Student: What surface of the target does this antibody Fv cover? The target is a YlmC/YmxH family sporulation protein from Caldibacillus debilis.

Target: MYFFQLQAKEIINMTDGRRLGVVVDLDIEPESGKIKSLIVRKRFSLRNRKDGKEEYVIPWSGILKIGEDVLFVRLNDGGKRKI

Starting design: VH: EVQLQESGPSLVKPSQTLSLTCSVTGDVDFNQIWSWIRKFPGNKLEYMGYINYLGRTSYHPSLKSRISITRDTSKNQYYLQLNSVTTEDTATYYCASLREGVWGAGTTVTVSS VL: DIVLTQSPATLSVTPGDSVSLSCRASQSIEIALHWYQQKSHESPRLLIKYAASLMSGIPSRFSGSGSGTDFTLSINSVETEDFGMYFCQQSLEHPRTFGGGTKLEIK

Backbone model:
């Protein structure tokens, strides 16, 4: 699976069906090359851009199901990271 | 809000290529996915395929050999081509935004000699 | 392909009745199930996404439930504008598939 295929998926919290956004970045362990976390950002309208975008840091172990268009995750409490 | 409008011929002869255009207007998120769906006589819906914001496509396996979805991002237009049509391709064709679930009004295409 | 089976095929009710429409998947699709309404001569309208998430602008009398293989769309106190076709659609696996529809009609 190529990274752009992962970026094409919508990230959904399995517990409540909340749409978390799309993958914008990866946190990679440099010595092993393993993906530690997905960095997920909620989309916003091009009409209105604002600072202070919310990001979710989702551990790779938090991925529950990989679908064609969707990635189901379990969101831990306090998973948000503000920029 | 996004708005979609299908356009193209209403009559196509068997063995020809069906070509449709989806024109998109309104305020859209940058990583949209644009899809084509058709509704057969008898109310059966078939998801034909999509094109994402990176230009990658996904097609229904039964259509893979004869379908093409392309785009012109400078015009906000998305195109469907279906080669070698038969009377079984007679349907109402819709374009839709995958994530928002907004559909165009649809265009009815009849395949007949 | 994942087959979605909707039941009943037709449901005849009087305005004010409460109804439930069923959608069953041939294999687990988690919560990747969406509900559309299509009235005569209109394009489909998305009502519910991911089994239970009501779309903005959809009346609160509509609700969805279920996960895995069994899903339900409920309409509490049907109104005259609710008559039409209802389709479920799955988005977990390629190809995306639709159910055969349930026609909600006036008794």
């Amino acid at each position: 699976m190529y990274f752009f295929q992962l970026q094409a998926k919508e990230i959904i919290n399995m517990t409540d069906g909340r749409r978390l956004g799309v993958v914008v970045d990866l946190d990679i362990e440099p010595e092993s090359g393993k993906i530690k976390s997905l960095i997920v950002r909620k989309r916003f309208s091009l009409r209105n851009r604002k600072d202070g975008k919310e990001e979710y840091v989702i551990p790779w172990s938090g991925i529950l199901k990989i679908g064609e268009d969707v990635l189901f995750v379990r969101l831990n409490d306090g998973g948000k990271r503000k920029i | 809000e996004v708005q979609l409008q299908e356009s193209g011929p209403s009559l196509v002869k068997p063995s020809q290529t069906l070509s449709l255009t989806c024109s998109v207007t309104g305020d859209v998120d940058f990583n949209q996915i644009w899809s084509w769906i058709r509704k057969f006589p008898g109310n059966k819906l078939e998801y034909m395929g999509y094109i994402n914001y990176l230009g990658r496509t996904s097609y229904h396996p039964s259509l893979k050999s004869r379908i093409s979805i392309t785009r012109d991002t400078s015009k906000n237009q998305y195109y469907l081509q279906l080669n070698s049509v038969t009377t079984e391709d007679t349907a109402t064709y819709y374009c839709a935004s995958l994530r928002e679930g907004v559909w165009g009004a649809g265009t009815t295409v009849t395949v007949s000699s | 392909d994942i087959v979605l089976t909707q039941s009943p095929a037709t449901l005849s009710v009087t305005p004010g009745d409460s109804v439930s429409l069923s959608c069953r998947a041939s294999q687990s699709i988690e919560i990747a199930l969406h509900w559309y309404q299509q009235k005569s001569h209109e394009s489909p309208r998305l009502l519910i996404k991911y089994a239970a998430s009501l779309m903005s602008g959809i009346p609160s009398r509509f609700s969805g439930s279920g996960s895995g293989t069994d899903f339900t769309l409920s309409i509490n106190s049907v109104e005259t504008e609710d008559f039409g076709m209802y389709f479920c659609q799955q988005s977990l696996e390629h190809p995306r598939t639709f159910g055969g529809g349930t026609k909600l009609e006036i008794k």

Tutor: It covers a hydrophobic patch on the target's strands, made of Ile12, Val70 and Phe72, along with charged residues such as Glu10, Arg43, Glu68 and Asp69. Numbering runs sequentially along each chain. Every structure and binding effect here is computed, with nothing measured.

Student: Should I worry that heavy-chain Asp29→Trp might wreck binding?

Tutor: No, predicted binding stays about the same. This CDR-H1 residue loses its salt bridge to target Arg43 but still rests against it. New hydrogen bonds elsewhere, to the target backbone at Gln7 and Gly17, may compensate.

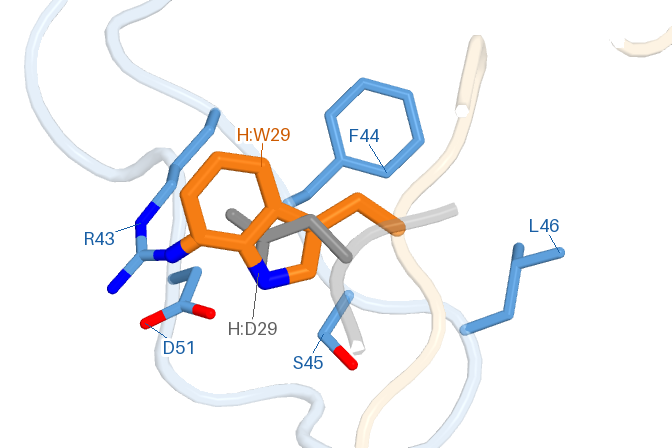
Heavy-chain Asp29→Trp, with the old side chain gray, the new one orange and target residues, including Arg43 and Phe44, blue. Only one of the repeated predictions is pictured each time, with dashes for its possible hydrogen bonds; a bond that most other predictions lack is treated as absent in the text.

Student: What does heavy-chain Asp29→Glu do to affinity?

Tutor: It leaves predicted affinity alone. The longer acid keeps the salt bridge to target Arg43 and adds one to target Arg19, without evident benefit. The starting design remains the parent, the best so far.

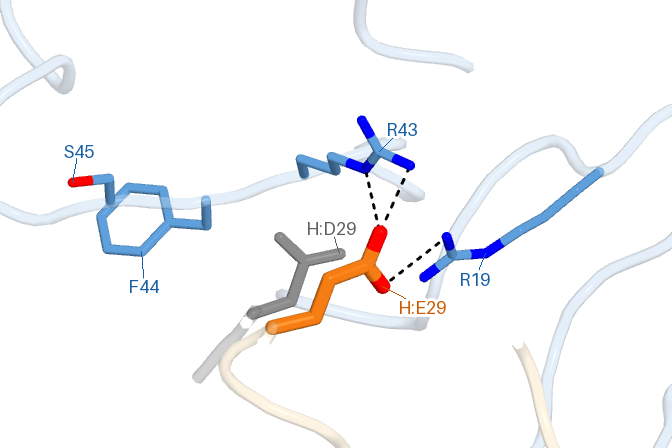
Heavy-chain Asp29→Glu beside target Arg19 and Arg43.

Student: Do light-chain Tyr50→Asp and Leu92→Thr together reduce affinity?

Tutor: Yes, they are predicted to. In the parent, Tyr50 of CDR-L2 lies against target Ile12, Arg19, Val70 and Phe72, while Leu92 of CDR-L3 meets target Lys65 and Phe72. The variant cannot be placed reliably. Smaller polar side chains probably cover this patch poorly, but neither change can be blamed alone.

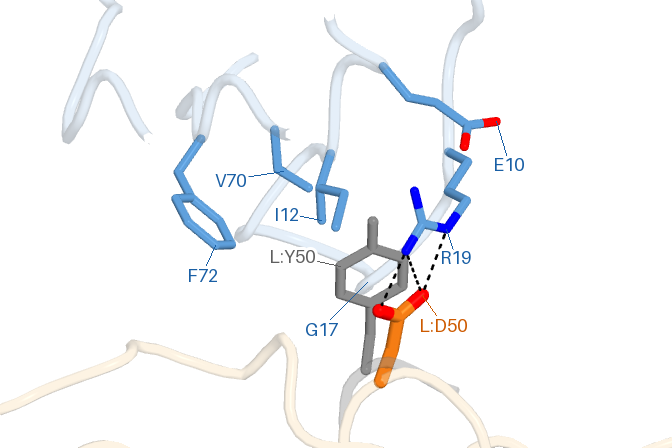
Light-chain Tyr50→Asp with target Ile12, Val70 and Phe72.

Student: Is heavy-chain Leu98→Arg worth synthesizing for tighter binding?

Tutor: Probably not, as modelled binding looks unchanged. This CDR-H3 leucine only grazes target Asp69, whereas arginine forms a salt bridge with it. Packing lost elsewhere, including between light-chain Tyr50 and target Phe72, may cancel the gain.

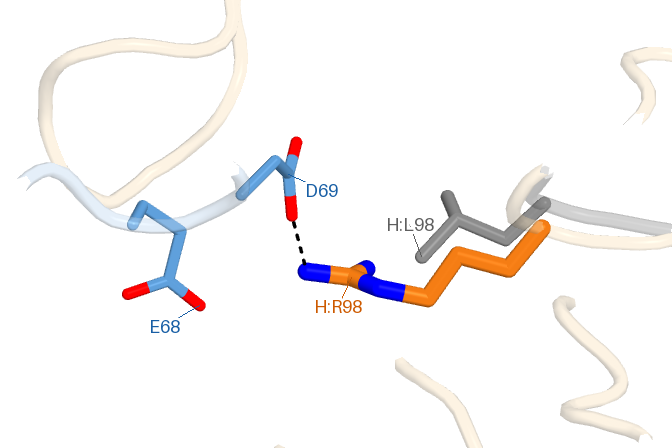
Heavy-chain Leu98→Arg near target Glu68 and Asp69, with the old binder laid onto the new pose.

Student: Should I be concerned about heavy-chain Tyr50→Trp with Arg99→Gln?

Tutor: Yes, binding is predicted to worsen. This Tyr50, in CDR-H2, hydrogen-bonds to target Glu68 and Asp69, and Arg99 in CDR-H3 to the backbone of target Ala8. Losing the hydroxyl or the positive charge could hurt near the target's acids, but the variant's placement is too uncertain to tell.

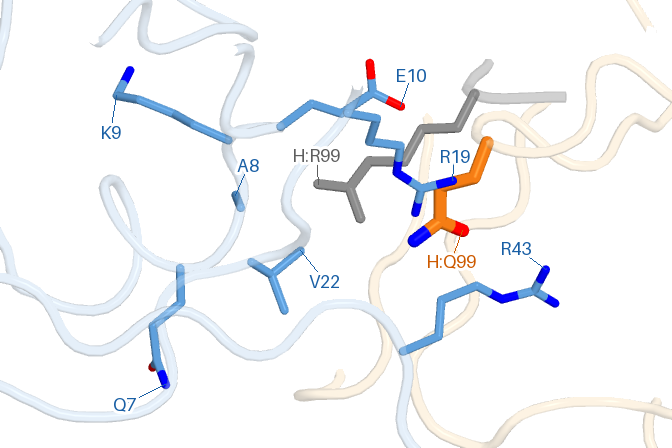
Heavy-chain Arg99→Gln with target Ala8, Glu10 and Arg43.

Student: How does light-chain Ala52→Met affect affinity?

Tutor: It raises predicted affinity, and this variant becomes the parent. Alanine at this CDR-L2 position has no stable contact, while the longer methionine reaches target Asp16. Nearby, light-chain Tyr50 gains contact with target Gly17, and light-chain Ser53 hydrogen-bonds to the target backbone at Asp16 and Gly17. The two loops seem to fit more closely.

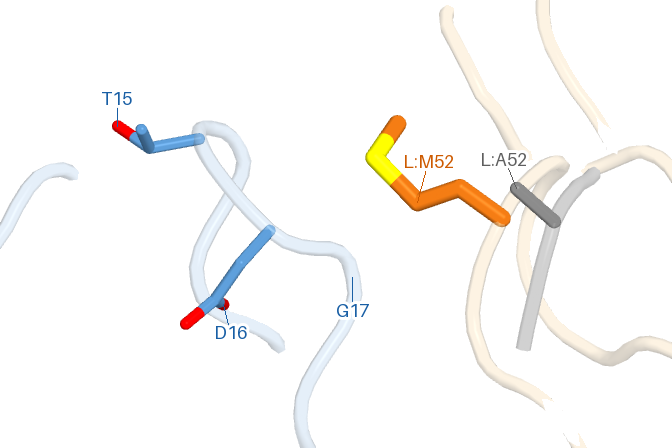
Light-chain Ala52→Met beside target Thr15, Asp16 and Gly17.

Student: Does heavy-chain Ile33→Leu reduce affinity?

Tutor: No, computed affinity rises, so the change is carried forward. Isoleucine in CDR-H1 only brushes target Asp69, whereas leucine settles against it, perhaps because its branch sits farther from the backbone. The gain comes even though light-chain Ser53 loses both new hydrogen bonds.

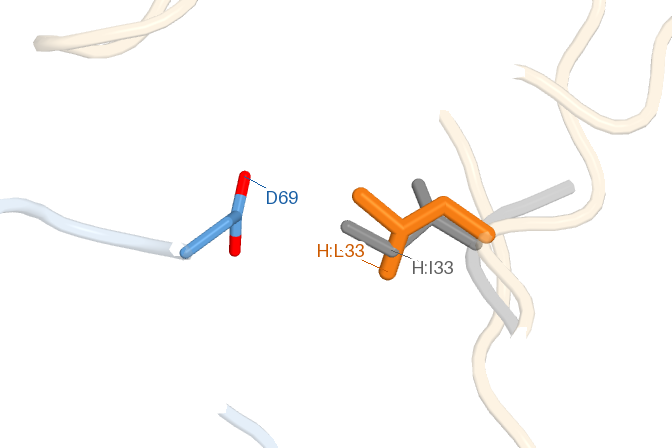
Heavy-chain Ile33→Leu beside target Asp69.

Student: Would heavy-chain Leu33→Val be worth making?

Tutor: No, it is expected to bind far worse. Valine loses the contact with target Asp69, presumably because it is too short. Heavy-chain Arg99 also loses a hydrogen bond to that residue's backbone, and light-chain Tyr50 leaves target Gly17. Leucine stays.

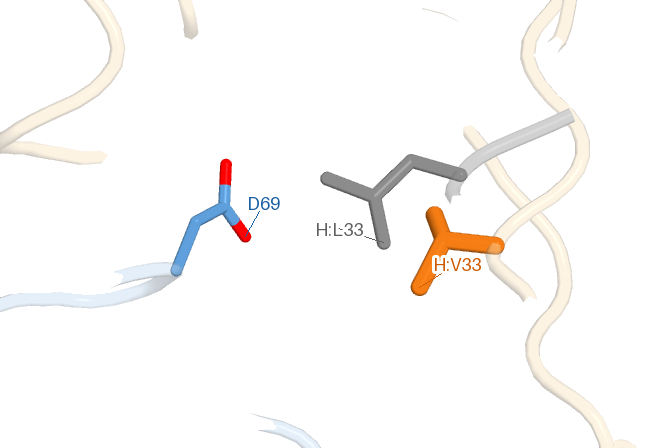
Heavy-chain Leu33→Val with target Asp69.

Student: Might heavy-chain Asp27→Asn with light-chain Tyr50→Ile damage binding?

Tutor: Yes, predicted binding falls sharply. In CDR-H1, a salt bridge to target Arg47 gives way to contact with target Leu46. The tyrosine hydrogen-bonds to target Glu10 and spans target Ile12, Gly17, Val70 and Phe72, of which isoleucine keeps only Ile12. The binder also shifts, and heavy-chain Leu33 leaves target Asp69. Losing the broad ring is a plausible cause, though the variant doesn't isolate it.

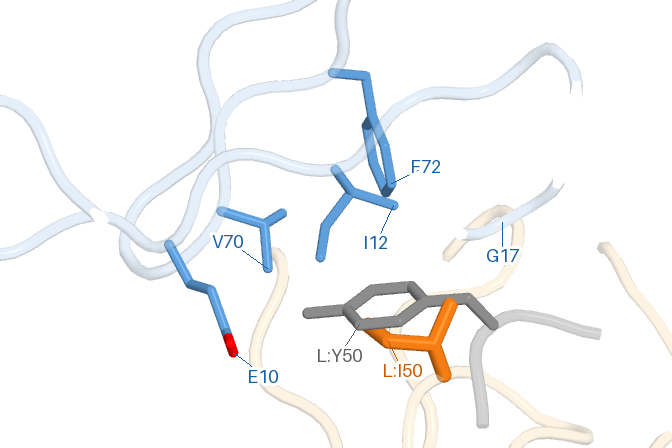
Light-chain Tyr50→Ile with target Glu10, Ile12, Val70 and Phe72.

Student: What do heavy-chain Asp27→Ala and Phe30→His do to affinity?

Tutor: They leave it about level in the prediction. Within CDR-H1, alanine gives up the salt bridge to target Arg47, while histidine meets target Phe44 where phenylalanine has no consistent partner. Either the effects offset or neither matters much.

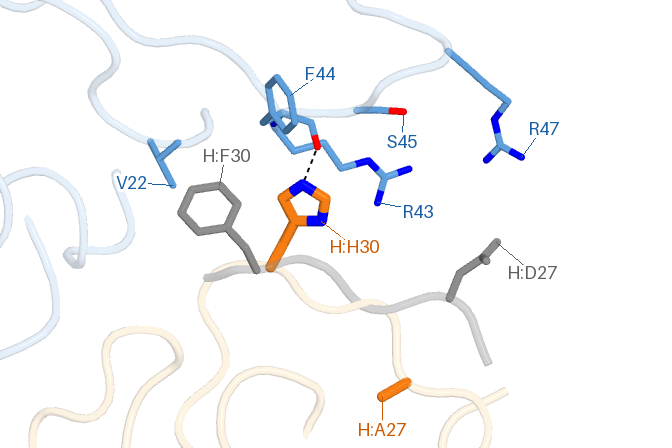
Heavy-chain Phe30→His and Asp27→Ala near target Phe44 and Arg47.

Student: Do light-chain His94→Arg and Arg96→Tyr lower affinity?

Tutor: No, they raise predicted affinity, and both CDR-L3 changes join the parent. Arg94 keeps histidine's contact with target Glu68, hydrogen-bonds to it through its own backbone, and takes over the salt bridge to target Asp69 from position 96. There, tyrosine lies against Asp69 and hydrogen-bonds to it. The pair seems to engage this acidic loop more fully while keeping a positive charge beside it.

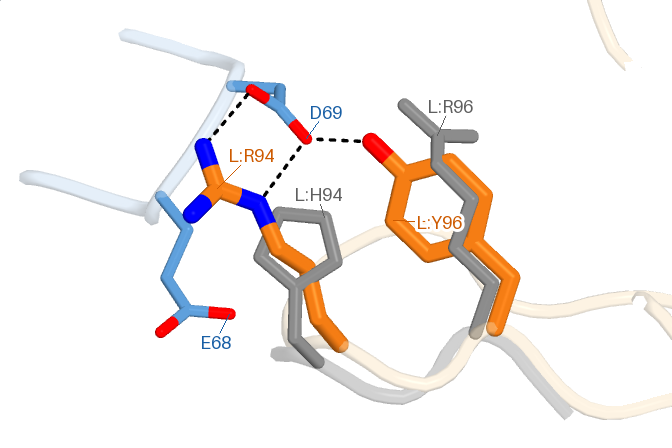
Light-chain His94→Arg and Arg96→Tyr beside target Glu68 and Asp69.

Student: If I want tighter binding, is heavy-chain Leu54→Arg worth synthesizing?

Tutor: Probably not, since computed binding hardly moves. Either side chain at this CDR-H2 position leans on target Phe4, so arginine's hydrocarbon stem may stand in for leucine.

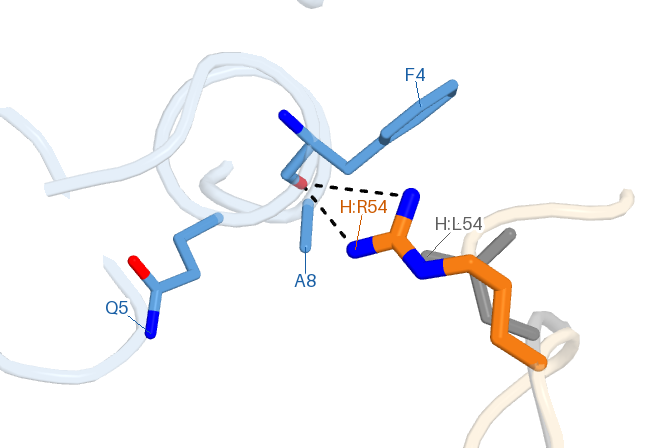
Heavy-chain Leu54→Arg near target Phe4, Gln5 and Ala8.

Student: Is there reason to worry about heavy-chain Asp27→Glu with Arg99→Lys?

Tutor: Yes, binding is predicted to weaken, although both charges are preserved. Position 27 loses only a marginal contact with target Arg47. Lysine keeps the hydrogen bond to target Ala8, but lacks arginine's salt bridge to target Glu10 and its bond to the backbone of target Asp69. Arginine's branched tip can serve several partners, which may explain the drop, though neither change appears alone.

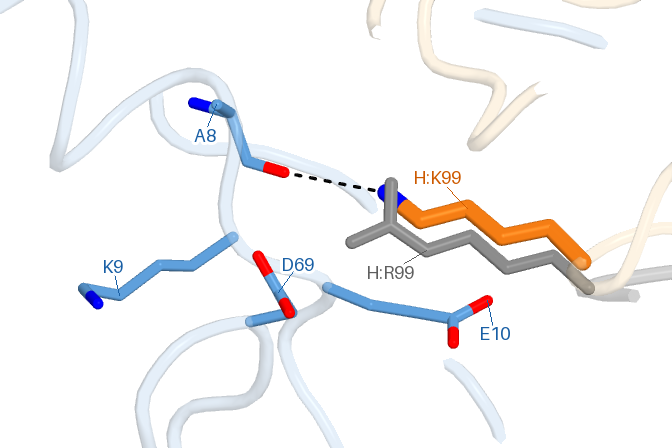
Heavy-chain Arg99→Lys with target Ala8, Glu10 and Asp69.

Student: What happens to affinity with light-chain Ser53→Ala?

Tutor: It is predicted to hold steady. Serine in CDR-L2 skims the target's loop, while alanine sits against Gly17 and Arg18 there. Light-chain Leu54 gains a backbone hydrogen bond to target Arg18, but light-chain Leu92 loses one to target Glu68, perhaps an even trade.

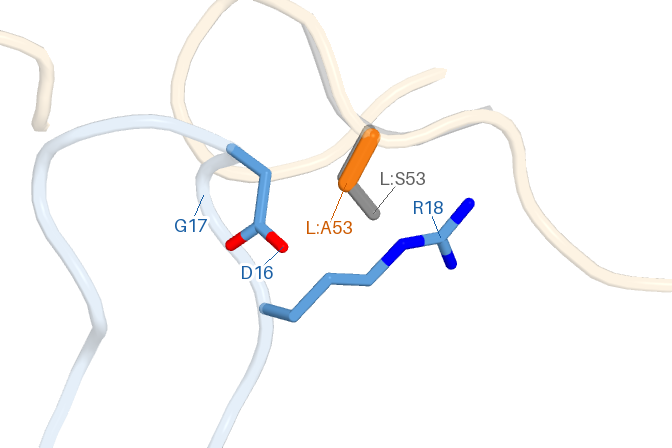
Light-chain Ser53→Ala beside target Asp16, Gly17 and Arg18.

Student: Does heavy-chain Asp29→Glu reduce affinity in the current parent?

Tutor: No, modelled affinity stays as it is. Here aspartate forms a salt bridge with target Arg19, which glutamate exchanges for packing against target Arg43. The parent is kept.

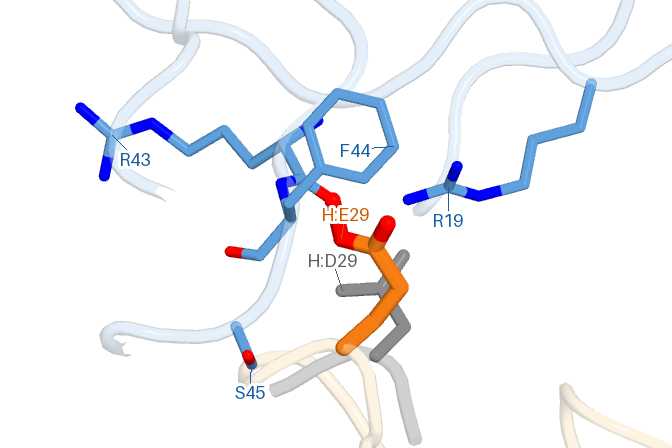
Heavy-chain Asp29→Glu near target Arg19, Arg43 and Phe44.

Student: Which design comes out best overall?

Tutor: The one carrying heavy-chain Ile33→Leu and light-chain Ala52→Met, His94→Arg and Arg96→Tyr. It is predicted to bind far better than the start, with moderate confidence in its interface.

Final design: VH: EVQLQESGPSLVKPSQTLSLTCSVTGDVDFNQLWSWIRKFPGNKLEYMGYINYLGRTSYHPSLKSRISITRDTSKNQYYLQLNSVTTEDTATYYCASLREGVWGAGTTVTVSS VL: DIVLTQSPATLSVTPGDSVSLSCRASQSIEIALHWYQQKSHESPRLLIKYAMSLMSGIPSRFSGSGSGTDFTLSINSVETEDFGMYFCQQSLERPYTFGGGTKLEIK

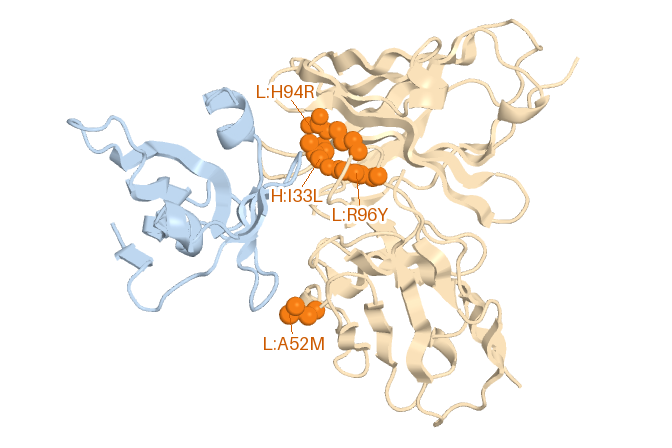
The whole final complex, with the target pale blue, the binder pale orange and side chains that differ from the start as orange spheres.

Student: So what does this target want from a binder?

Tutor: The predictions favor surrounding target Glu68 and Asp69 with both packing and polar partners: leucine at heavy-chain 33, and arginine with tyrosine at light-chain 94 and 96. They also favor methionine at light-chain 52, long enough to reach target Asp16.

On the weaker evidence of paired changes, they favor keeping light-chain Tyr50 and Leu92 over the target's strands, heavy-chain Tyr50 by target Asp69, and heavy-chain Arg99 by target Glu10. Avoid shortening heavy-chain 33 to valine, and be wary of removing the light-chain Tyr50 ring or replacing heavy-chain Arg99, even with lysine. Heavy-chain 29 and 54 and light-chain 53 tolerate the changes tried, and an extra salt bridge from heavy-chain 29 or 98 brings no clear predicted gain.